# Substitutions in a minibinder against a Ralstonia pickettii phage tail assembly protein

Target, the phage tail assembly protein (possibly a single domain of it): MAKILNLDKLSSNDERELNIGGNAYPVKPMSVEDFIETTLTAERLEGEKSIAKQIQATVKLIKRSVPTIDEQTLLQLSLEQLRAVTAFVRGEDPADIVEEREAGSGN

Starting minibinder, 82 residues: MKFESEEEREEIERFIGFLERQFENLISDSGDDELRDRASRKFKRALSKVVRKVKDPFEMYYNLFIAYFELILEYVIEILKQ

Predicted complex (target, then binder):
């Protein structure tokens, strides 16, 4: 009897889209390449105190998850919008993202 | 258990330690002790939530690093509201 590994059952059942200015940008699942780039980015940022460089790295990693979006589109977001995008691409529920921001006090 | 082996667990714990050191280094220059303590607590809670929710070790690194960046943004936003 053949043993079958169905890779589709191992992937997340997560069909997420970013909507910005009427455009939809799908979020893709993490690949092995994305894992490698994540670890290399962490190594490059060791000891980095520049907030600007941290934000630039944030944008580049978001593009790994949302490859169809322009970097310039992300750079034109407000900081609060960019934070919401980061929470969303790591799988946080949109309702929780909005509630956490509004509540603020959920210590 | 979420981890298959002791080596896997130790590797993730080292990465969390690295992110915590990076975050603490970034917020260390703030003159507002209460803000720093609040940011530090939020950061640790966020990483713990990722560890509880994420099951795939490959996704764990990405999700931890993205959470790290999210908390940096949250910290900057809070400073600007001061």
């Amino acid at each position: 009897m053949a043993k079958i590994l169905n890779l589709d059952k191992l992937s997340s059942n997560d069909e997420r889209e970013l909507n910005i200015g009427g455009n939809a940008y799908p979020v893709k699942p993490m690949s092995v390449e994305d894992f490698i780039e994540t670890t290399l980015t962490a190594e490059r940022l060791e000891g980095e105190k520049s907030i600007a460089k941290q934000i630039q790295a944030t944008v580049k990693l978001i593009k790994r998850s949302v490859p169809t979006i322009d970097e310039q589109t992300l750079l034109q977001l407000s900081l609060e919008q960019l934070r919401a995008v980061t929470a969303f691409v790591r799988g946080e529920d949109p309702a929780d993202i909005v509630e956490e921001r509004e509540a603020g006090s959920g210590n | 258990m979420k981890f298959e082996s002791e080596e896997e667990r130790e590797e993730i714990e080292r990465f969390i330690g690295f992110l915590e050191r990076q975050f603490e280094n970034l917020i260390s220059d703030s003159g507002d002790d209460e803000l720093r303590d609040r940011a530090s607590r939020k950061f640790k809670r966020a990483l713990s939530k990722v560890v509880r929710k994420v099951k795939d070790p490959f996704e764990m690194y990405y999700n931890l690093f993205i959470a790290y960046f999210e908390l940096i943004l949250e910290y900057v936003i809070e400073i600007l509201k001061q």

The site is mostly helical. Binder helix 3 lies across a largely nonpolar target surface that includes F35, L45, I55, L61 and L82, bordered by target R83 and R90. Binder helix 1 meets the target's A42 to K49 stretch, while helix 2 makes little contact. All structures here are computed, and every outcome comes from scoring those modelled interfaces, with nothing measured.

## Y68->E + F69->Q

With Y68->E + F69->Q in helix 3, the modelled interaction gets weaker. Binder Y68 hydrogen-bonds to target Q54, whereas E68 finds no stable partner. Binder Q69 hydrogen-bonds to target Q54 and T58 but gives up the ring's packing against L45, A57 and L61. The polar gains apparently fail to repay the losses, though neither substitution is tested alone.

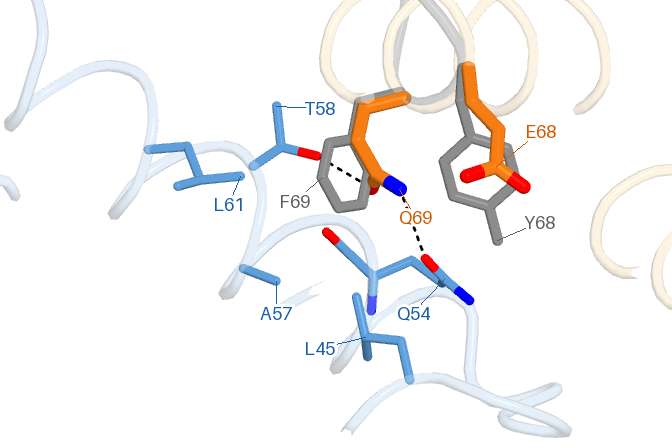
Y68->E + F69->Q near target L45, Q54 and T58, with old side chains gray, new ones orange and target residues blue. These views use one predicted model apiece and draw its polar contacts as dashes; some don't hold up in repeat predictions, and the text doesn't count them.

## I77->V

Predicted affinity is lower with I77->V. Near the end of helix 3, isoleucine rests against target L79, E80 and R83. Valine, one carbon smaller, no longer reaches that arginine, suggesting that side-chain length matters here.

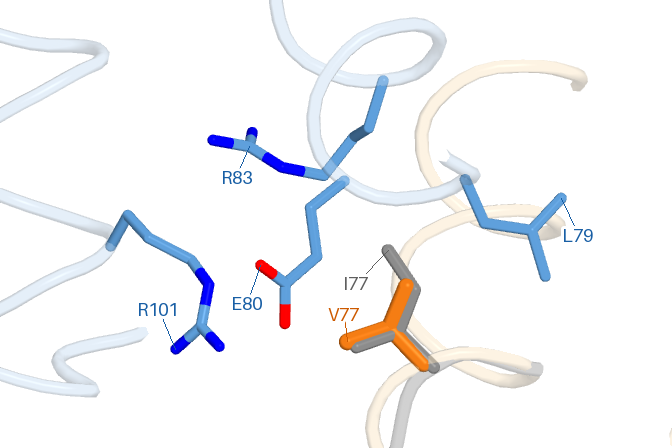
I77->V beside target L79, E80 and R83.

## F69->W + L73->P

F69->W + L73->P is predicted to be strongly deleterious. Binder L73 normally sits against target I55, L82 and R83, but this variant cannot be placed reliably, so its contacts are unknown. Proline probably disrupts helix 3, and the larger tryptophan may also crowd the site.

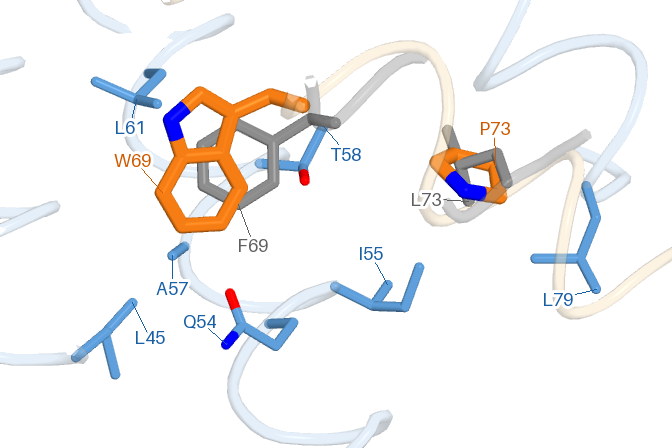
F69->W + L73->P with target L45, Q54, I55 and L61.

## L26->H + L73->I

The modelled interaction weakens with L26->H + L73->I. On helix 1, histidine keeps leucine's contacts and adds hydrogen bonds to target Q54 and the E48 backbone. Binder I73 trades target I55 for L79, and neighboring binder I72 loses target Q54. The beta-branched isoleucine may fit less well, or burying histidine may cost more than its hydrogen bonds return.

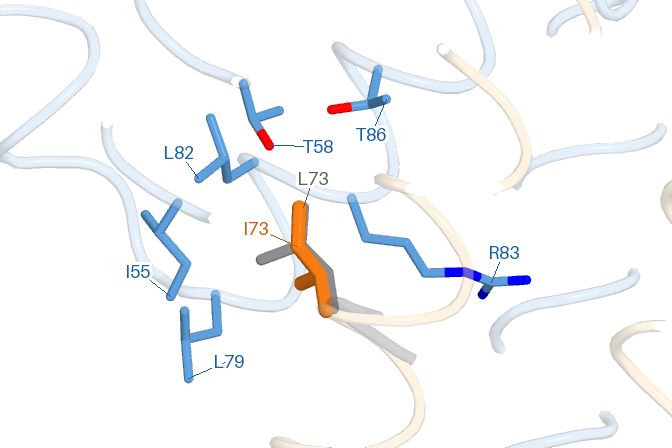
L73->I among target I55, L79, L82 and R83.

## E70->P

E70->P sharply lowers predicted affinity. The glutamate forms salt bridges with target R83 and R90, while the proline variant yields no trustworthy complex. Proline has neither a charge nor a backbone NH, so it plausibly damages both the pairing and the middle of helix 3.

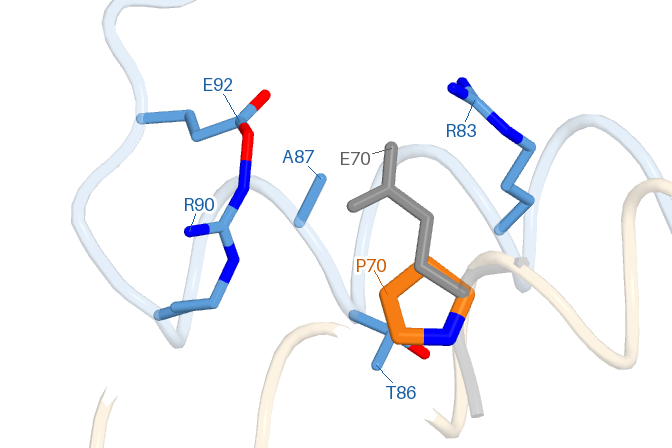
E70->P near target R83, A87 and R90.

## A67->V + L73->H

With A67->V + L73->H, the modelled interaction gets much weaker. Binder A67 only grazes target R90, whereas L73 is well engaged, and the new side chains have no dependable placement. A polar histidine may be a poor match for target I55 and L82, although valine, a weaker helix former than alanine, could contribute.

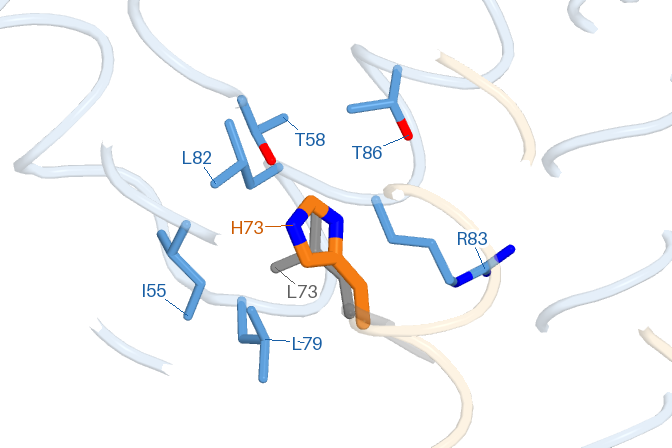
L73->H with target I55, L82 and R83.

## K42->F

On helix 2, K42->F is predicted to be deleterious. Neither side chain touches the target consistently in this comparison, so the contacts do not explain the result.

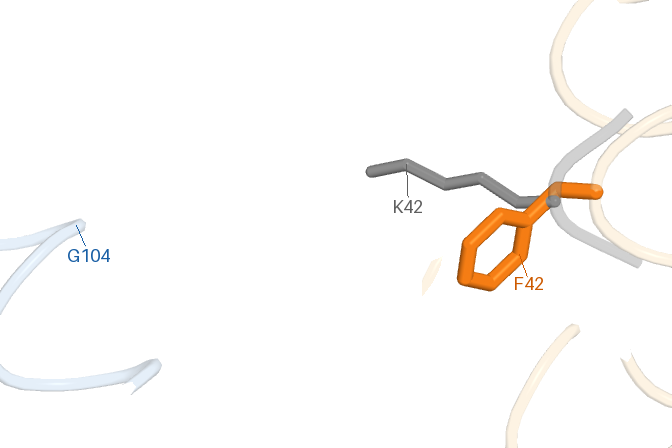
K42->F shown with target G104.

## F69->L + I77->A

Predicted affinity drops for F69->L + I77->A. Of phenylalanine's partners, binder L69 retains only target T58, while binder A77 merely brushes target L79 and E80. A salt bridge appears between binder E74 and target R83, but seemingly cannot offset the thinner packing. Since I77->V is unfavorable alone, shortening position 77 may explain much of the loss.

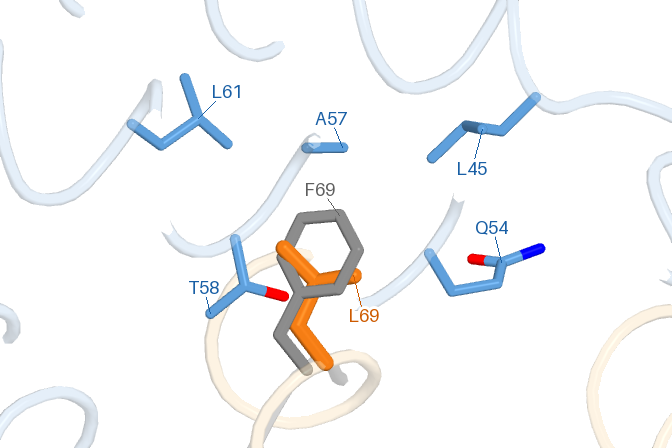
F69->L facing target L45, Q54, T58 and L61.

## A46->I

A46->I makes the modelled interaction much stronger, and this variant replaces the starting design as the running best. Alanine on helix 2 has no lasting target contact, and isoleucine only just reaches target R90. Elsewhere, binder Y62 switches from hydrogen bonding with target S65 to packing against it. These small changes do not account for so large an effect. One possibility is that isoleucine fills space between the binder's helices and steadies its binding face.

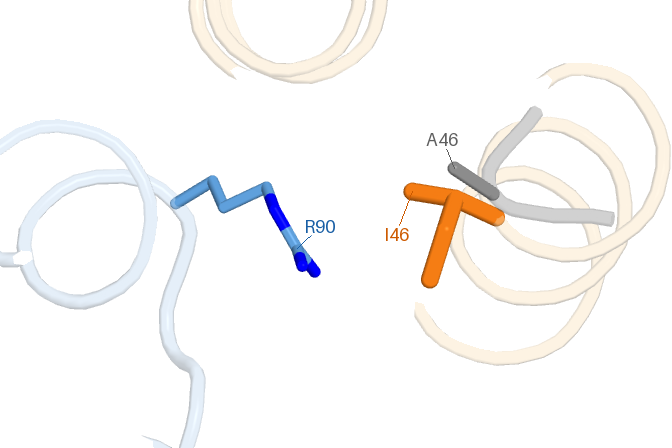
A46->I near target R90.

## K49->R

Binder K49->R is predicted to be neutral and is not kept. In the running best, this helix 2 lysine forms a salt bridge with target E92. Arginine instead lies near the similarly charged target R90. That looks unfavorable, so the unchanged outcome suggests this charge pairing contributes little.

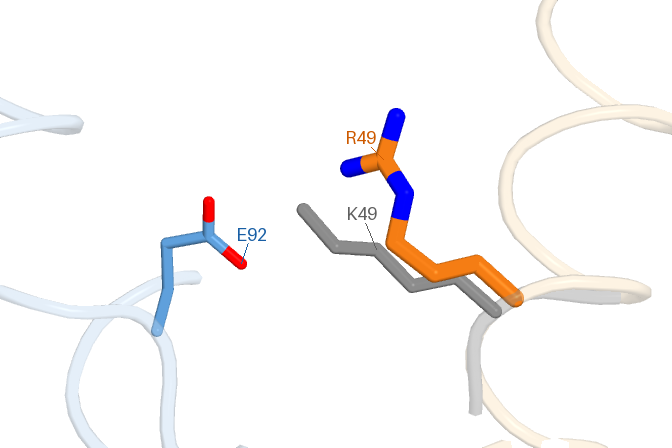
Binder K49->R with target E92.

## E59->Q + F65->L

Predicted affinity is higher with E59->Q + F65->L, and both join A46->I in the running best. Binder L65 keeps phenylalanine's contacts with target T38, T41, A42 and L61, while Q59 eases away from target M30. Binder Y68 now reaches target L45, and binder F69 reaches target T41. The smaller leucine may let helix 3 settle more snugly, but the credit cannot be divided between the substitutions.

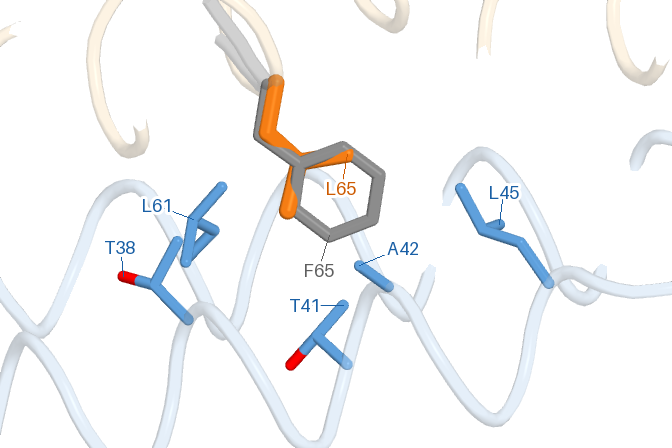
F65->L against target T38, T41, A42 and L61.

## Y62->F

Y62->F leaves predicted affinity about the same, so tyrosine stays. Removing the hydroxyl costs a hydrogen bond to the target L61 backbone. The ring still lies against target M30, L61 and S65 and adds T38 and V89, so extra packing may balance the lost bond.

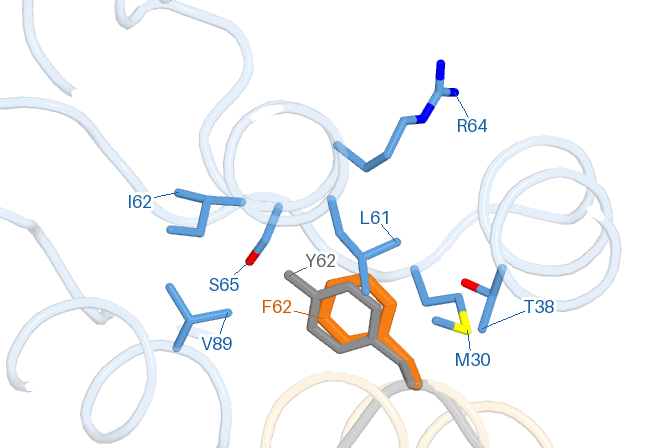
Y62->F among target M30, T38, L61, S65 and V89.

## F15->M + A67->S

The modelled interaction becomes far weaker with F15->M + A67->S. On helix 1, F15 touches target A42, but methionine holds no contact. Binder position 67 skims target R90 either way. Binder Y62 also shifts from target L61 and S65 toward D34 and F35. The F15 ring may help brace the interface, or serine may destabilize helix 3, and this pair cannot distinguish the two.

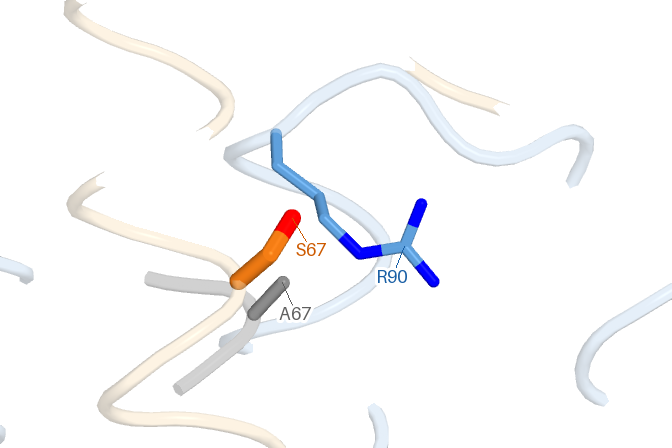
A67->S beside target R90.

## F69->L + I72->V

F69->L + I72->V is predicted to be neutral, leaving the running best unchanged. Binder L69 keeps target Q54 and T58 but loses T41, L45, A57 and L61. Valine, like isoleucine, touches target Q54. An aromatic ring at binder position 69 thus appears dispensable in this background, despite its broad contacts.

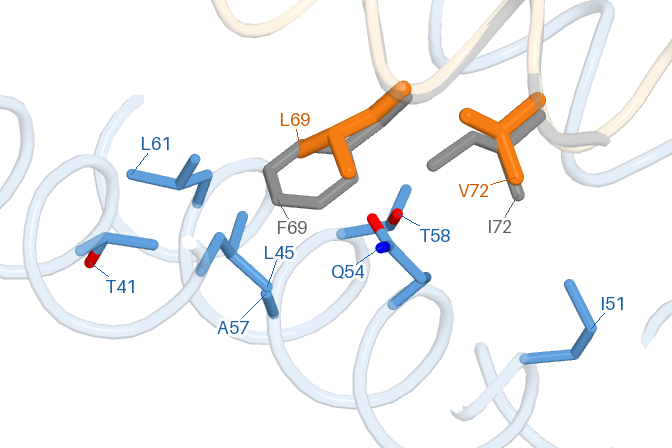
F69->L + I72->V near target L45, Q54, T58 and L61.

## Y62->N

Y62->N lowers predicted affinity. Asparagine keeps target M30 and hydrogen-bonds to T38, but loses tyrosine's contacts with target L61 and S65. Nearby, binder L65 and I66 lose target A42 and V89, respectively. Given that phenylalanine is tolerated, the ring's bulk probably matters more here than hydrogen bonding.

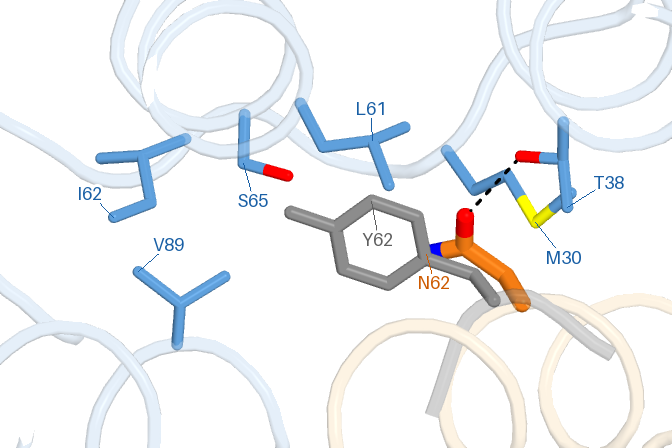
Y62->N with target M30, T38, L61 and S65.

## F58->L + N63->D

The modelled interaction is essentially unchanged by F58->L + N63->D, and neither is carried forward. Leucine preserves the contact with target F35. Aspartate still leans on target R90 but loses asparagine's hydrogen bond to its backbone. No salt bridge forms there, so placing an acid beside an arginine does not guarantee pairing.

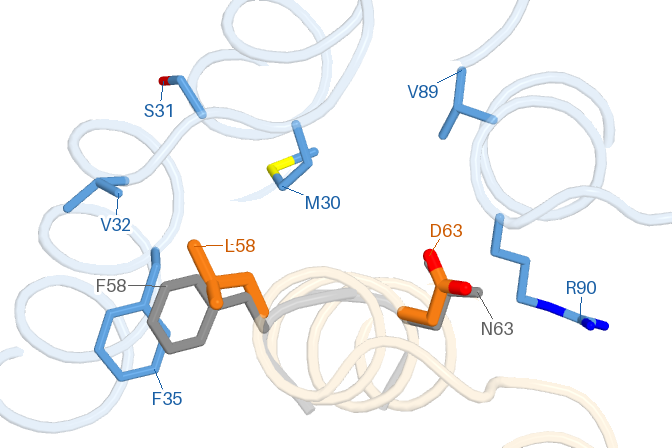
F58->L + N63->D near target M30, F35 and R90.

## F58->P + I66->M

F58->P + I66->M is predicted to be beneficial and becomes the running best. Binder P58 keeps target F35 and adds M30. Binder M66 retains target L61, T86 and R90 but loses V89, while binder A67 settles against target R90. Position 58 lies at the start of helix 3, where proline's missing NH usually costs little, which may explain why it is accommodated. Either substitution, or both, could supply the gain.

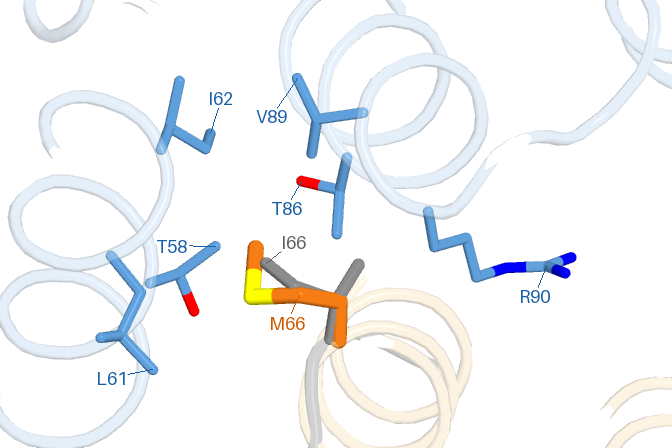
I66->M among target L61, T86, V89 and R90.

## The final design and what this target wants

The best design overall carries A46->I + F58->P + E59->Q + F65->L + I66->M. Its interface is confidently modelled, and its predicted affinity is far higher than that of the starting design.

Final sequence: MKFESEEEREEIERFIGFLERQFENLISDSGDDELRDRASRKFKRILSKVVRKVKDPPQMYYNLLMAYFELILEYVIEILKQ

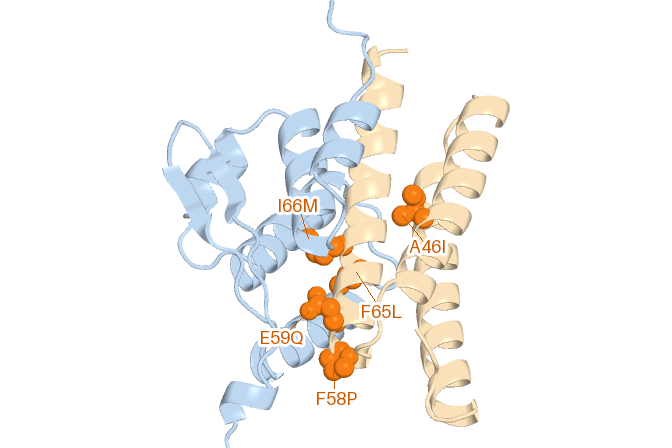
The final complex, with the target pale blue, the binder pale orange and side chains that differ from the start as orange spheres.

The predictions favor an intact helix 3 with a mostly hydrophobic face. On the binder, that means an aromatic ring at 62, leucine at 73, and isoleucine at 77 to span target L79, E80 and R83. Position 69 seems to suit a nonpolar residue, with leucine tolerated in one background. Binder Q59 with L65, and P58 with M66, are favored as pairs. Isoleucine at 46 gives the largest predicted gain despite hardly meeting the target.

Around that face, the best model pairs binder E70 with target R83 and R90, hydrogen-bonds binder Y68 to target Q54, and rests binder F15 and F18 on target A42. The predictions argue against proline in the middle of helix 3, shorter side chains at 77, phenylalanine at binder position 42, and trading nonpolar packing for hydrogen bonds.